Designing a helical minibinder against a PIN family toxin

A phenylalanine on a target helix was the landmark of this site, with acidic residues on either side and a patch of leucines nearby. The target was a putative toxin-antitoxin system toxin component of the PIN family, from Candidatus Daviesbacteria.

Target sequence: MTKICLDSNIIISALLFDGKPEEILFMASGGDIETIISPSIIEEIKRNLINKFHRSDYETKKLISSVASISKIVIPKTKVKRVRYLPDNKILEAALEGKVDYIITGDKKHLLPVKEFRGIPIVTASQFIVILRSSDFSAKMPS

Starting minibinder, 63 residues: VISFIKNFIKKMLAFFNITVLKRIRRGGNSKKDLKKILKKFLKKFKKNFKKFLKKLFKKLKKK

Predicted complex (target, then binder):
Amino acid sequence: MTKICLDSNIIISALLFDGKPEEILFMASGGDIETIISPSIIEEIKRNLINKFHRSDYETKKLISSVASISKIVIPKTKVKRVRYLPDNKILEAALEGKVDYIITGDKKHLLPVKEFRGIPIVTASQFIVILRSSDFSAKMPS
Amino acid sequence: VISFIKNFIKKMLAFFNITVLKRIRRGGNSKKDLKKILKKFLKKFKKNFKKFLKKLFKKLKKK
């Protein structure tokens, strides 16, 4: 089963909007893929939902509970200092601990330019969906 | 076997909750809108549950 790590912004997009991030989270809920998160990723999502997206504490708790139920939580043992933007290093830490097959991000400034971290491809949500549809992950996966 | 099924249902319901919260946030809460969301979810759930059961029984046969 394919394991992935979603950056915090991809998860927030899945929680708040329609689109490819939402489709990826749906595949995780159905057991087609496994999403890996960490306490650091959860905290970043909480802060952004409240501070950037002005969600109530109630809605934030429900959204966090939902994504946590869908995902596997890991506690990274190794610190990563690969990029200048510290929250992005937390994504890499979770990806390494979870031994993921892909890192999914829209970060054109810090993560996407890395292209690959420790053998793990860094791709967009669109690229990941193309990869899944071209592999034997299901020829007729509904969206 | 029961624990795997419960976990699948929990995850699918968590996703449905996210979908409902999106609809509520968009200011719509009509009975017609909720019926559309439920029908769409049940169609997806049925397809994914069948796929999940196939994978589960394949995994159990490898014992």

That landmark, the target's Phe26, met both binder helices. The first helix supplied most of the interface, while the second reached the target's Phe26 and Asp32. All structures and binding effects described here were predicted by computation, and none was measured in an experiment. A script chose the edits, always in the binder, and each mutant was built on and compared with the running best, initially the starting design.

1. The first mutant combined K11L, F15Y, L21I and K51Y. On the target, Ser29 and Ile70 had touched the binder's Lys11; Glu22, Leu25, Phe26 and Ser29 its Phe15; Leu63 its Leu21; and Asp32 its Lys51. Predicted affinity fell sharply. No reliable complex emerged, so the added hydroxyl and the removed charges could not be judged separately.

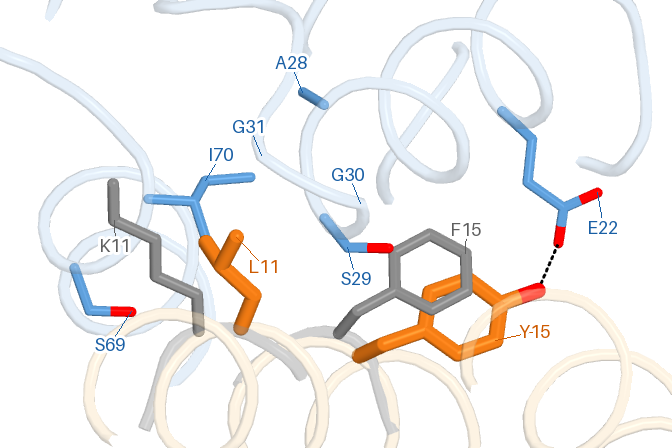
K11L and F15Y near the target's Glu22, Ser29 and Ile70, with old side chains gray, new ones orange and target residues blue. Each close-up shows one of several predicted models, with close polar atoms joined by dashes; the description keeps to bonds found in a majority of the models.

2. I18L, L21W, R26N and N48Y changed residues that had met, respectively, the target's Leu15 and Ser66, Leu63, Asp18, and Phe26. This mutant ranked far lower and could not be placed with confidence. Two bulky rings may have crowded the interface, and asparagine could not replace arginine in a salt bridge.

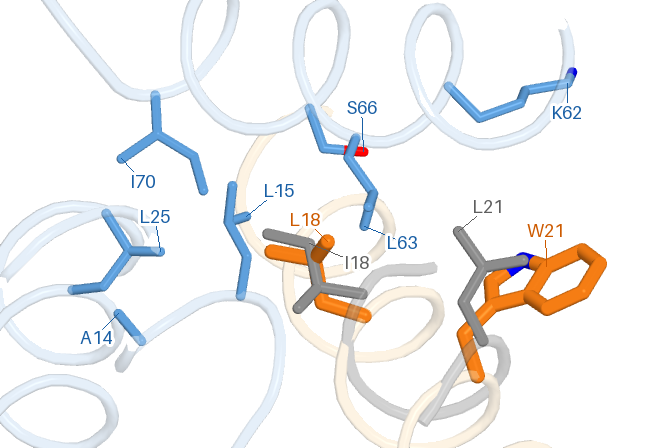
I18L and L21W beside the target's Leu15, Leu63 and Ser66.

3. Next came F8H, K10L, F15Y and K55Y. The two phenylalanines had rested on the target's Gly30 and Phe26 patch, while the lysines had grazed its Ser69 and paired with its Asp32. The set was predicted to impair binding severely, leaving the pose uncertain. More polar rings perhaps suited these packing positions poorly.

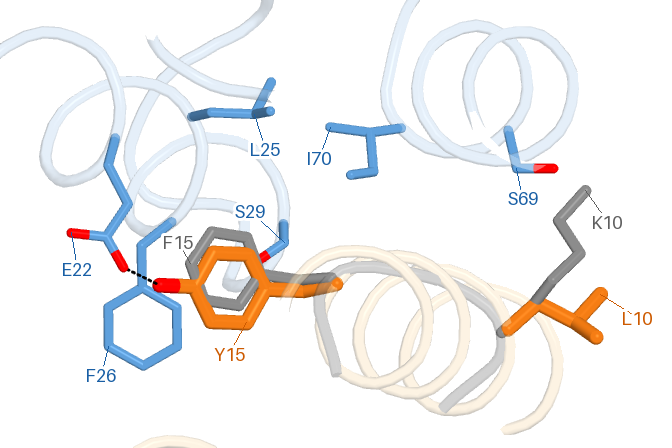
F15Y and K10L with the target's Leu25, Phe26 and Ser69.

4. F8Y and I18D altered packing positions, alongside K22L and R25E. The binder's Lys22 had hydrogen-bonded to the target backbone at Ala14 and Phe17 and paired with its Asp18 and Glu22, while the binder's Arg25 had paired with the target's Glu59. The mutant was expected to be a much weaker binder. It had no dependable pose, plausibly because acids now faced an acidic and leucine-rich surface.

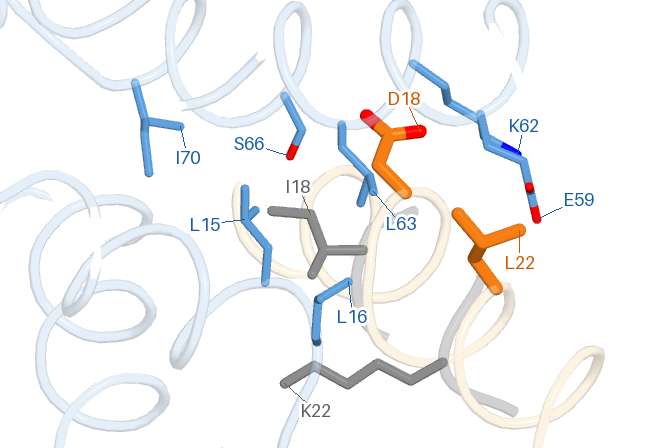
K22L and I18D near the target's Leu15, Leu16 and Ser66.

5. K11V, F15L and R26H replaced residues that had touched the target's Ser29 and Ile70, its Phe26 patch, and its Asp18. The mutant ranked lower, and its pose shifted. Valine added the target's Ala28, leucine retained only its Leu25 and Phe26, and histidine found no steady partner. The binder's Lys40 took up the target's Asp18, but a backbone hydrogen bond to the target's Ser66 disappeared. The smaller leucine probably covered the patch less well.

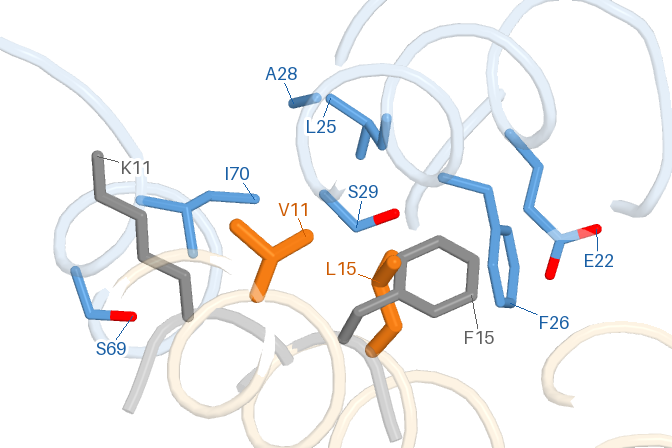
K11V and F15L with the target's Leu25, Phe26, Ala28 and Ile70.

6. This mutant carried K10Q, K22W, R25Y and N48W. The binder's Lys22 and Arg25 had both lain against the target's Leu16 while reaching nearby acids; the other two had brushed its Ser69 and touched its Phe26. The combination was predicted to be strongly deleterious, with no trustworthy placement. Aromatic rings presumably could not stand in for flexible chains with charged tips.

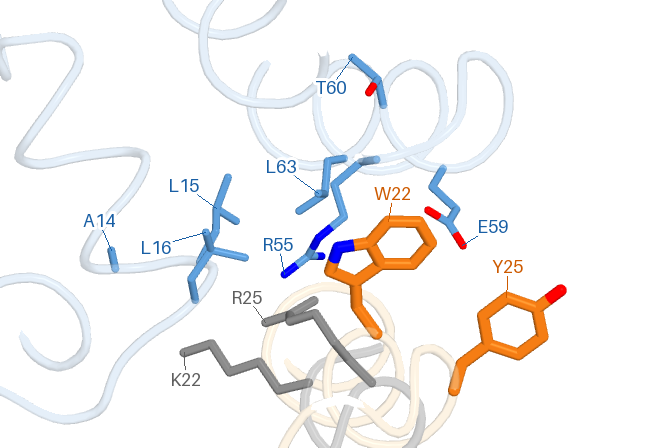
K22W and R25Y beside the target's Leu15, Leu16 and Glu59.

7. A14H, L21W and N48Y enlarged residues that had met the target's Ser66 and Ile70, Leu63, and Phe26. Predicted affinity fell steeply. Yet histidine hydrogen-bonded to the target's Ser66 and Ser69, tryptophan spread over its Tyr58, Glu59, Lys62 and Leu63, and tyrosine stayed on its Phe26. Apart from alanine's lost backbone hydrogen bond, the contacts offered little explanation.

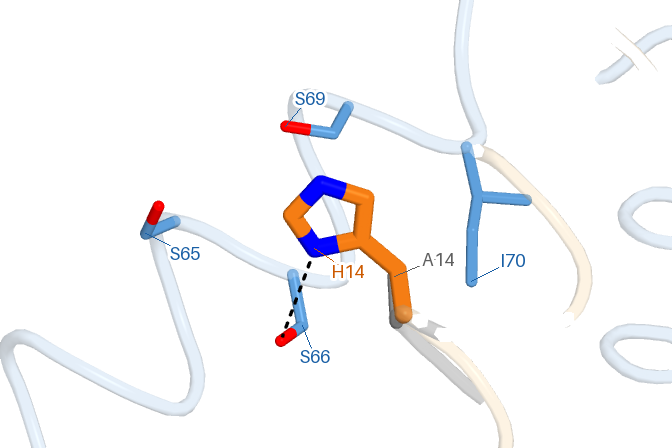
A14H with the target's Ser66, Ser69 and Ile70.

8. K10S, F15K and R25N exchanged a lysine near the target's Ser69, the ring on its Phe26 patch and the partner of its Glu59. The result ranked far below the running best, without a credible pose. Putting a charge against the target's nonpolar Leu25 and Phe26 was one likely cost.

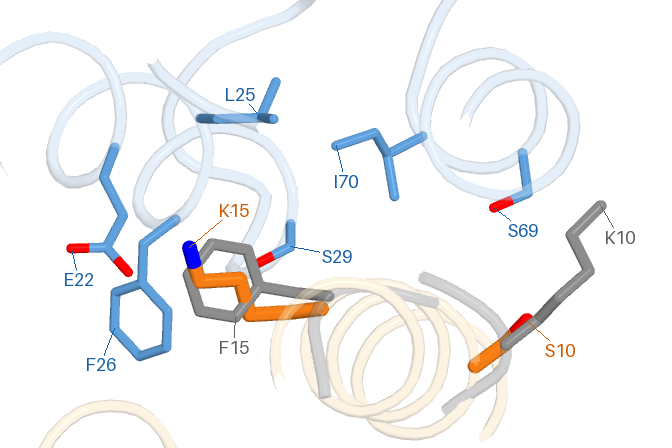
F15K and K10S near the target's Leu25, Phe26 and Ser69.

9. M12S, T19K, K44N and K55R came together. The binder's Met12 and Lys44 had touched the target's Phe26, its Thr19 had lacked a steady partner, and its Lys55 had paired with the target's Asp32. Predicted affinity rose, and all four edits were carried forward. The new Lys19 formed a salt bridge with the target's Glu22, and the new Arg55 kept the existing bridge while hydrogen-bonding to the target's Gly31 backbone. The binder's Asn44 stayed on the landmark ring, its Ser12 nearly left the interface, and its Asn48 moved to the target's Gly30. The added polar contacts plausibly outweighed the lost packing, though no edit was tested alone.

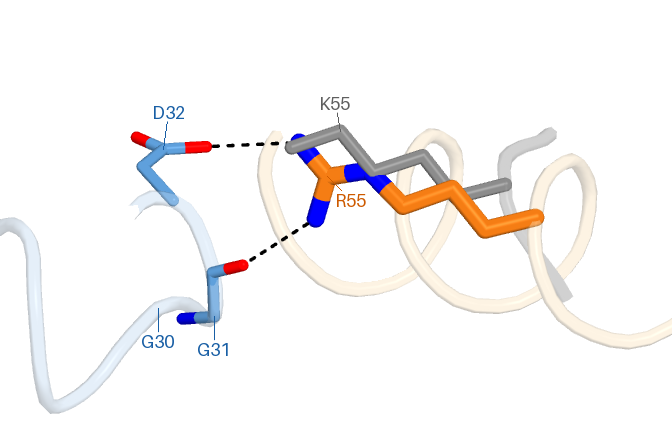
K55R beside the target's Gly30, Gly31 and Asp32.

10. A14L, F15I, L21F and K22R changed first-helix residues that had contacted, among others, the target's Ser66, Phe26, Leu63 and Phe17, respectively. A much weaker binder was expected, and its position was unresolved. Charge was unchanged, which suggested that side-chain size and shape mattered along this face.

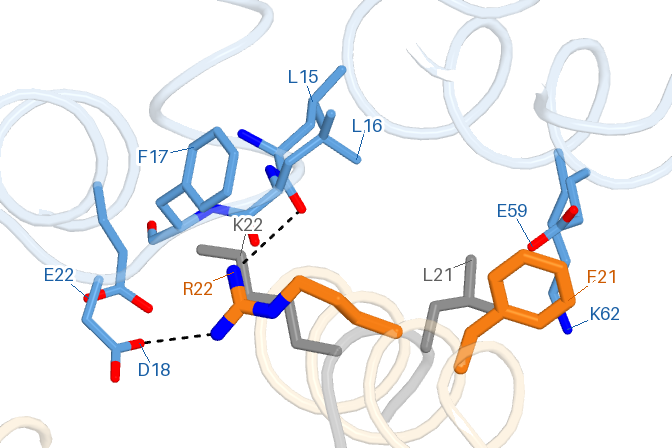
K22R and L21F near the target's Phe17, Asp18, Glu22 and Lys62.

11. R25S, N48D, R55K and K58I replaced the partners of the target's Glu59, Gly30 and Asp32, plus a lysine with no steady contact. The mutant ranked far lower. The new serine, aspartate and lysine only skimmed the target, isoleucine stayed clear, and the binder's Lys19 lost its packing against the target's Glu22. Losing salt bridges at both ends of the site was a likely cause.

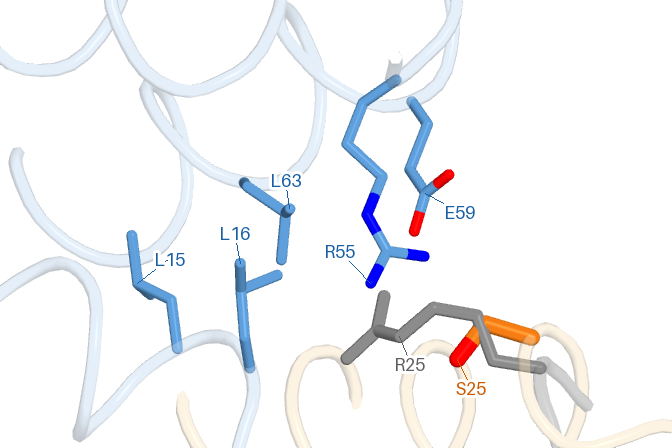
R25S with the target's Leu16, Arg55 and Glu59.

12. F8Y, K22H and R25V altered the ring on the target's Gly30 and basic residues paired with its Glu22 and Glu59. These edits were predicted to impair binding greatly. No convincing arrangement was found, perhaps because histidine and valine lacked both the reach and the dependable charge of the originals.

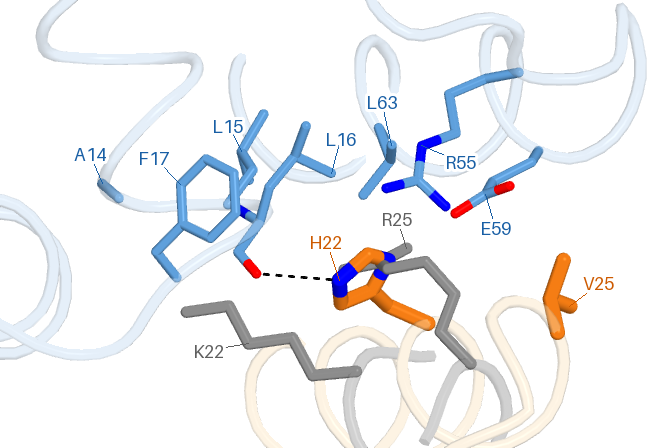
K22H and R25V beside the target's Leu16, Phe17 and Glu59.

13. K10D, K11D and R55D reversed the charges of residues that had touched the target's Ser69, its Ser29 and Ile70, and its Gly31 and Asp32. Predicted affinity fell a long way, and the pose became unreliable. Repulsion from the target's Asp32 probably contributed, as did aspartate's short reach.

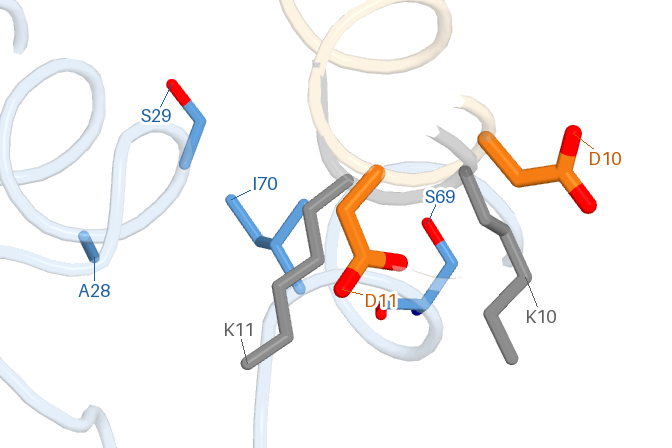
K11D and K10D near the target's Ser29, Ser69 and Ile70.

14. In F8L, S12E, L21A and K22E, the old residues had covered the target's Gly30, grazed its Ser29, touched its Leu63 and paired with its Glu22. The set was predicted to be highly deleterious and gave no well-defined complex. Glutamate at binder position 22 would be expected to repel that acid, and could not donate lysine's hydrogen bonds.

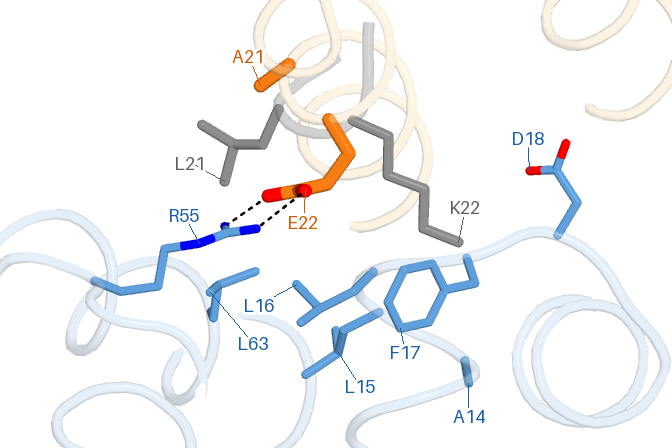
K22E and L21A with the target's Phe17, Asp18 and Leu63.

15. K10A, F15L and R26K shortened residues that had met the target's Ser69, Phe26 patch and Asp18. This mutant ranked much lower, with its placement in doubt. As in mutant 5, leucine may have been a poor substitute for the ring, although other edits accompanied it both times.

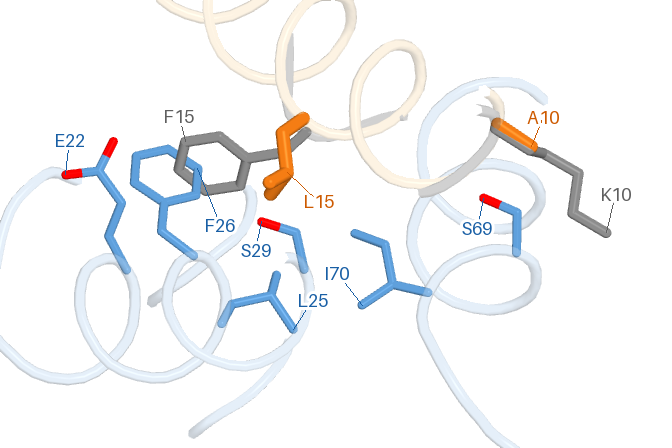
F15L and K10A beside the target's Leu25, Phe26 and Ser69.

16. L21G, K22E and N44D replaced partners of the target's Leu63, Glu22 and Phe26. The mutant was expected to be a far weaker binder, and no secure pose emerged. Glycine may have loosened the helix while the new acids opposed the site's negative charge.

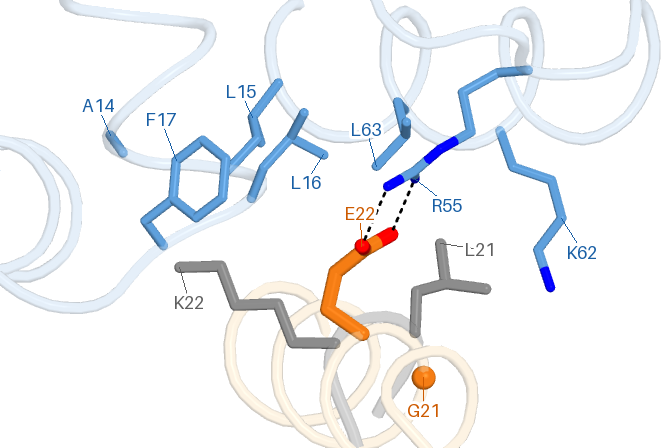
K22E and L21G near the target's Leu15, Phe17 and Leu63.

17. F16L and G28Q changed a helix residue and a loop residue without steady target contacts, while K51R changed a partner of the target's Asp32. The trio was predicted to improve binding and was kept in the new running best. Arginine preserved the salt bridge, and the other two remained off the interface. The contacts did not explain the gain; better charge pairing or an effect on the binder's fold was possible.

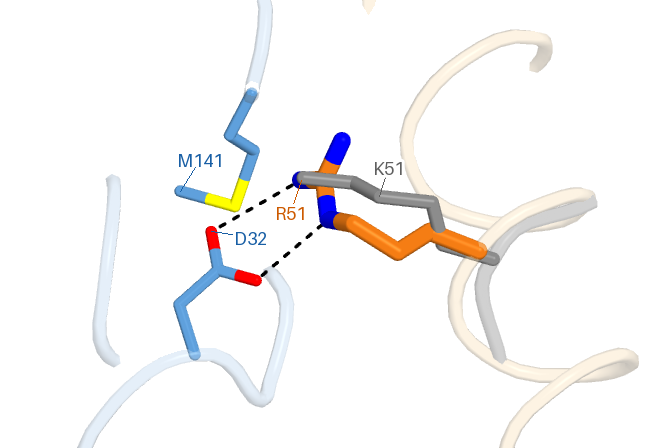
K51R with the target's Asp32 and Met141.

18. K19I, L21A, R25A and N48L replaced residues that had engaged the target's Glu22, Leu63, Leu16 and Glu59, and Gly30. Predicted affinity fell heavily. The new leucine touched the target's Phe26 and Gly30, but isoleucine and both alanines scarcely reached the surface. The extra packing apparently could not repay the lost salt bridges and the weakened contact with the target's Leu63.

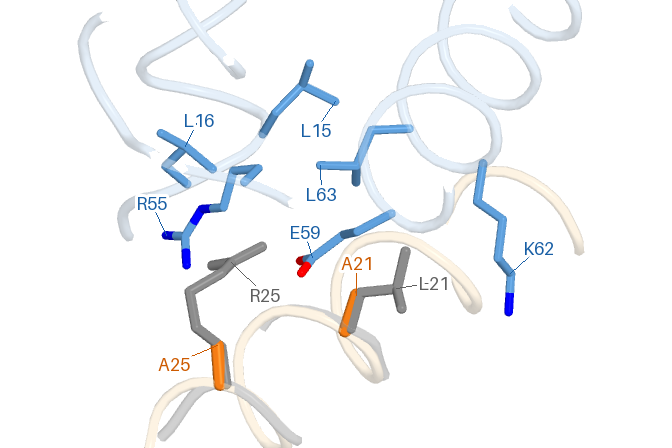
R25A and L21A beside the target's Leu16, Glu59 and Leu63.

The best design overall was mutant 17, which carried M12S, F16L, T19K, G28Q, K44N, K51R and K55R. It ranked far higher than the start, and its interface was predicted with confidence.

Final sequence: VISFIKNFIKKSLAFLNIKVLKRIRRGQNSKKDLKKILKKFLKNFKKNFKRFLKRLFKKLKKK

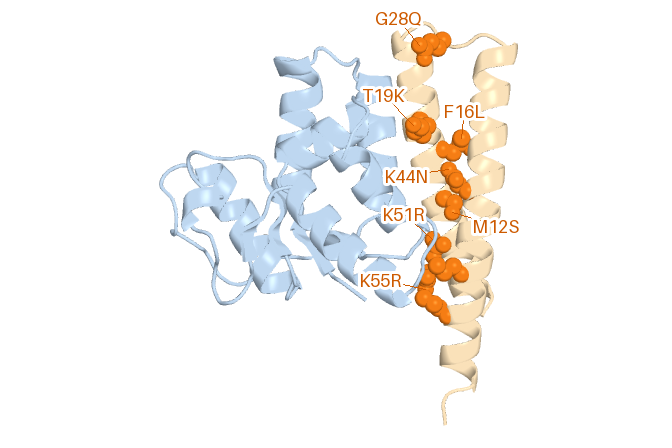
The whole final complex, with the target pale blue, the binder pale orange and side chains that differ from the start as orange spheres.

The predictions favored a first helix with a closely fitted nonpolar face. On the binder, this meant Phe15 against the target's Leu25 and Phe26, Phe8 over the target's Gly30, a small Ala14 beside the target's Ser66, and medium-sized Ile18 and Leu21 on the target's Leu15 and Leu63.

Around that face, they favored long, positive side chains. The binder's Lys22 reached the target's backbone and, with the binder's Lys19, the target's Glu22. Its Arg25 and Arg26 paired with the target's Glu59 and Asp18, and its Arg51 and Arg55 with the target's Asp32. Because edits always came in groups, these individual preferences remained inferences. The changes to avoid were those seen only in lower-ranking mutants: adding acids or bulky aromatic rings to the interface, and replacing the binder's Phe15, Leu21, Lys22 or Arg25.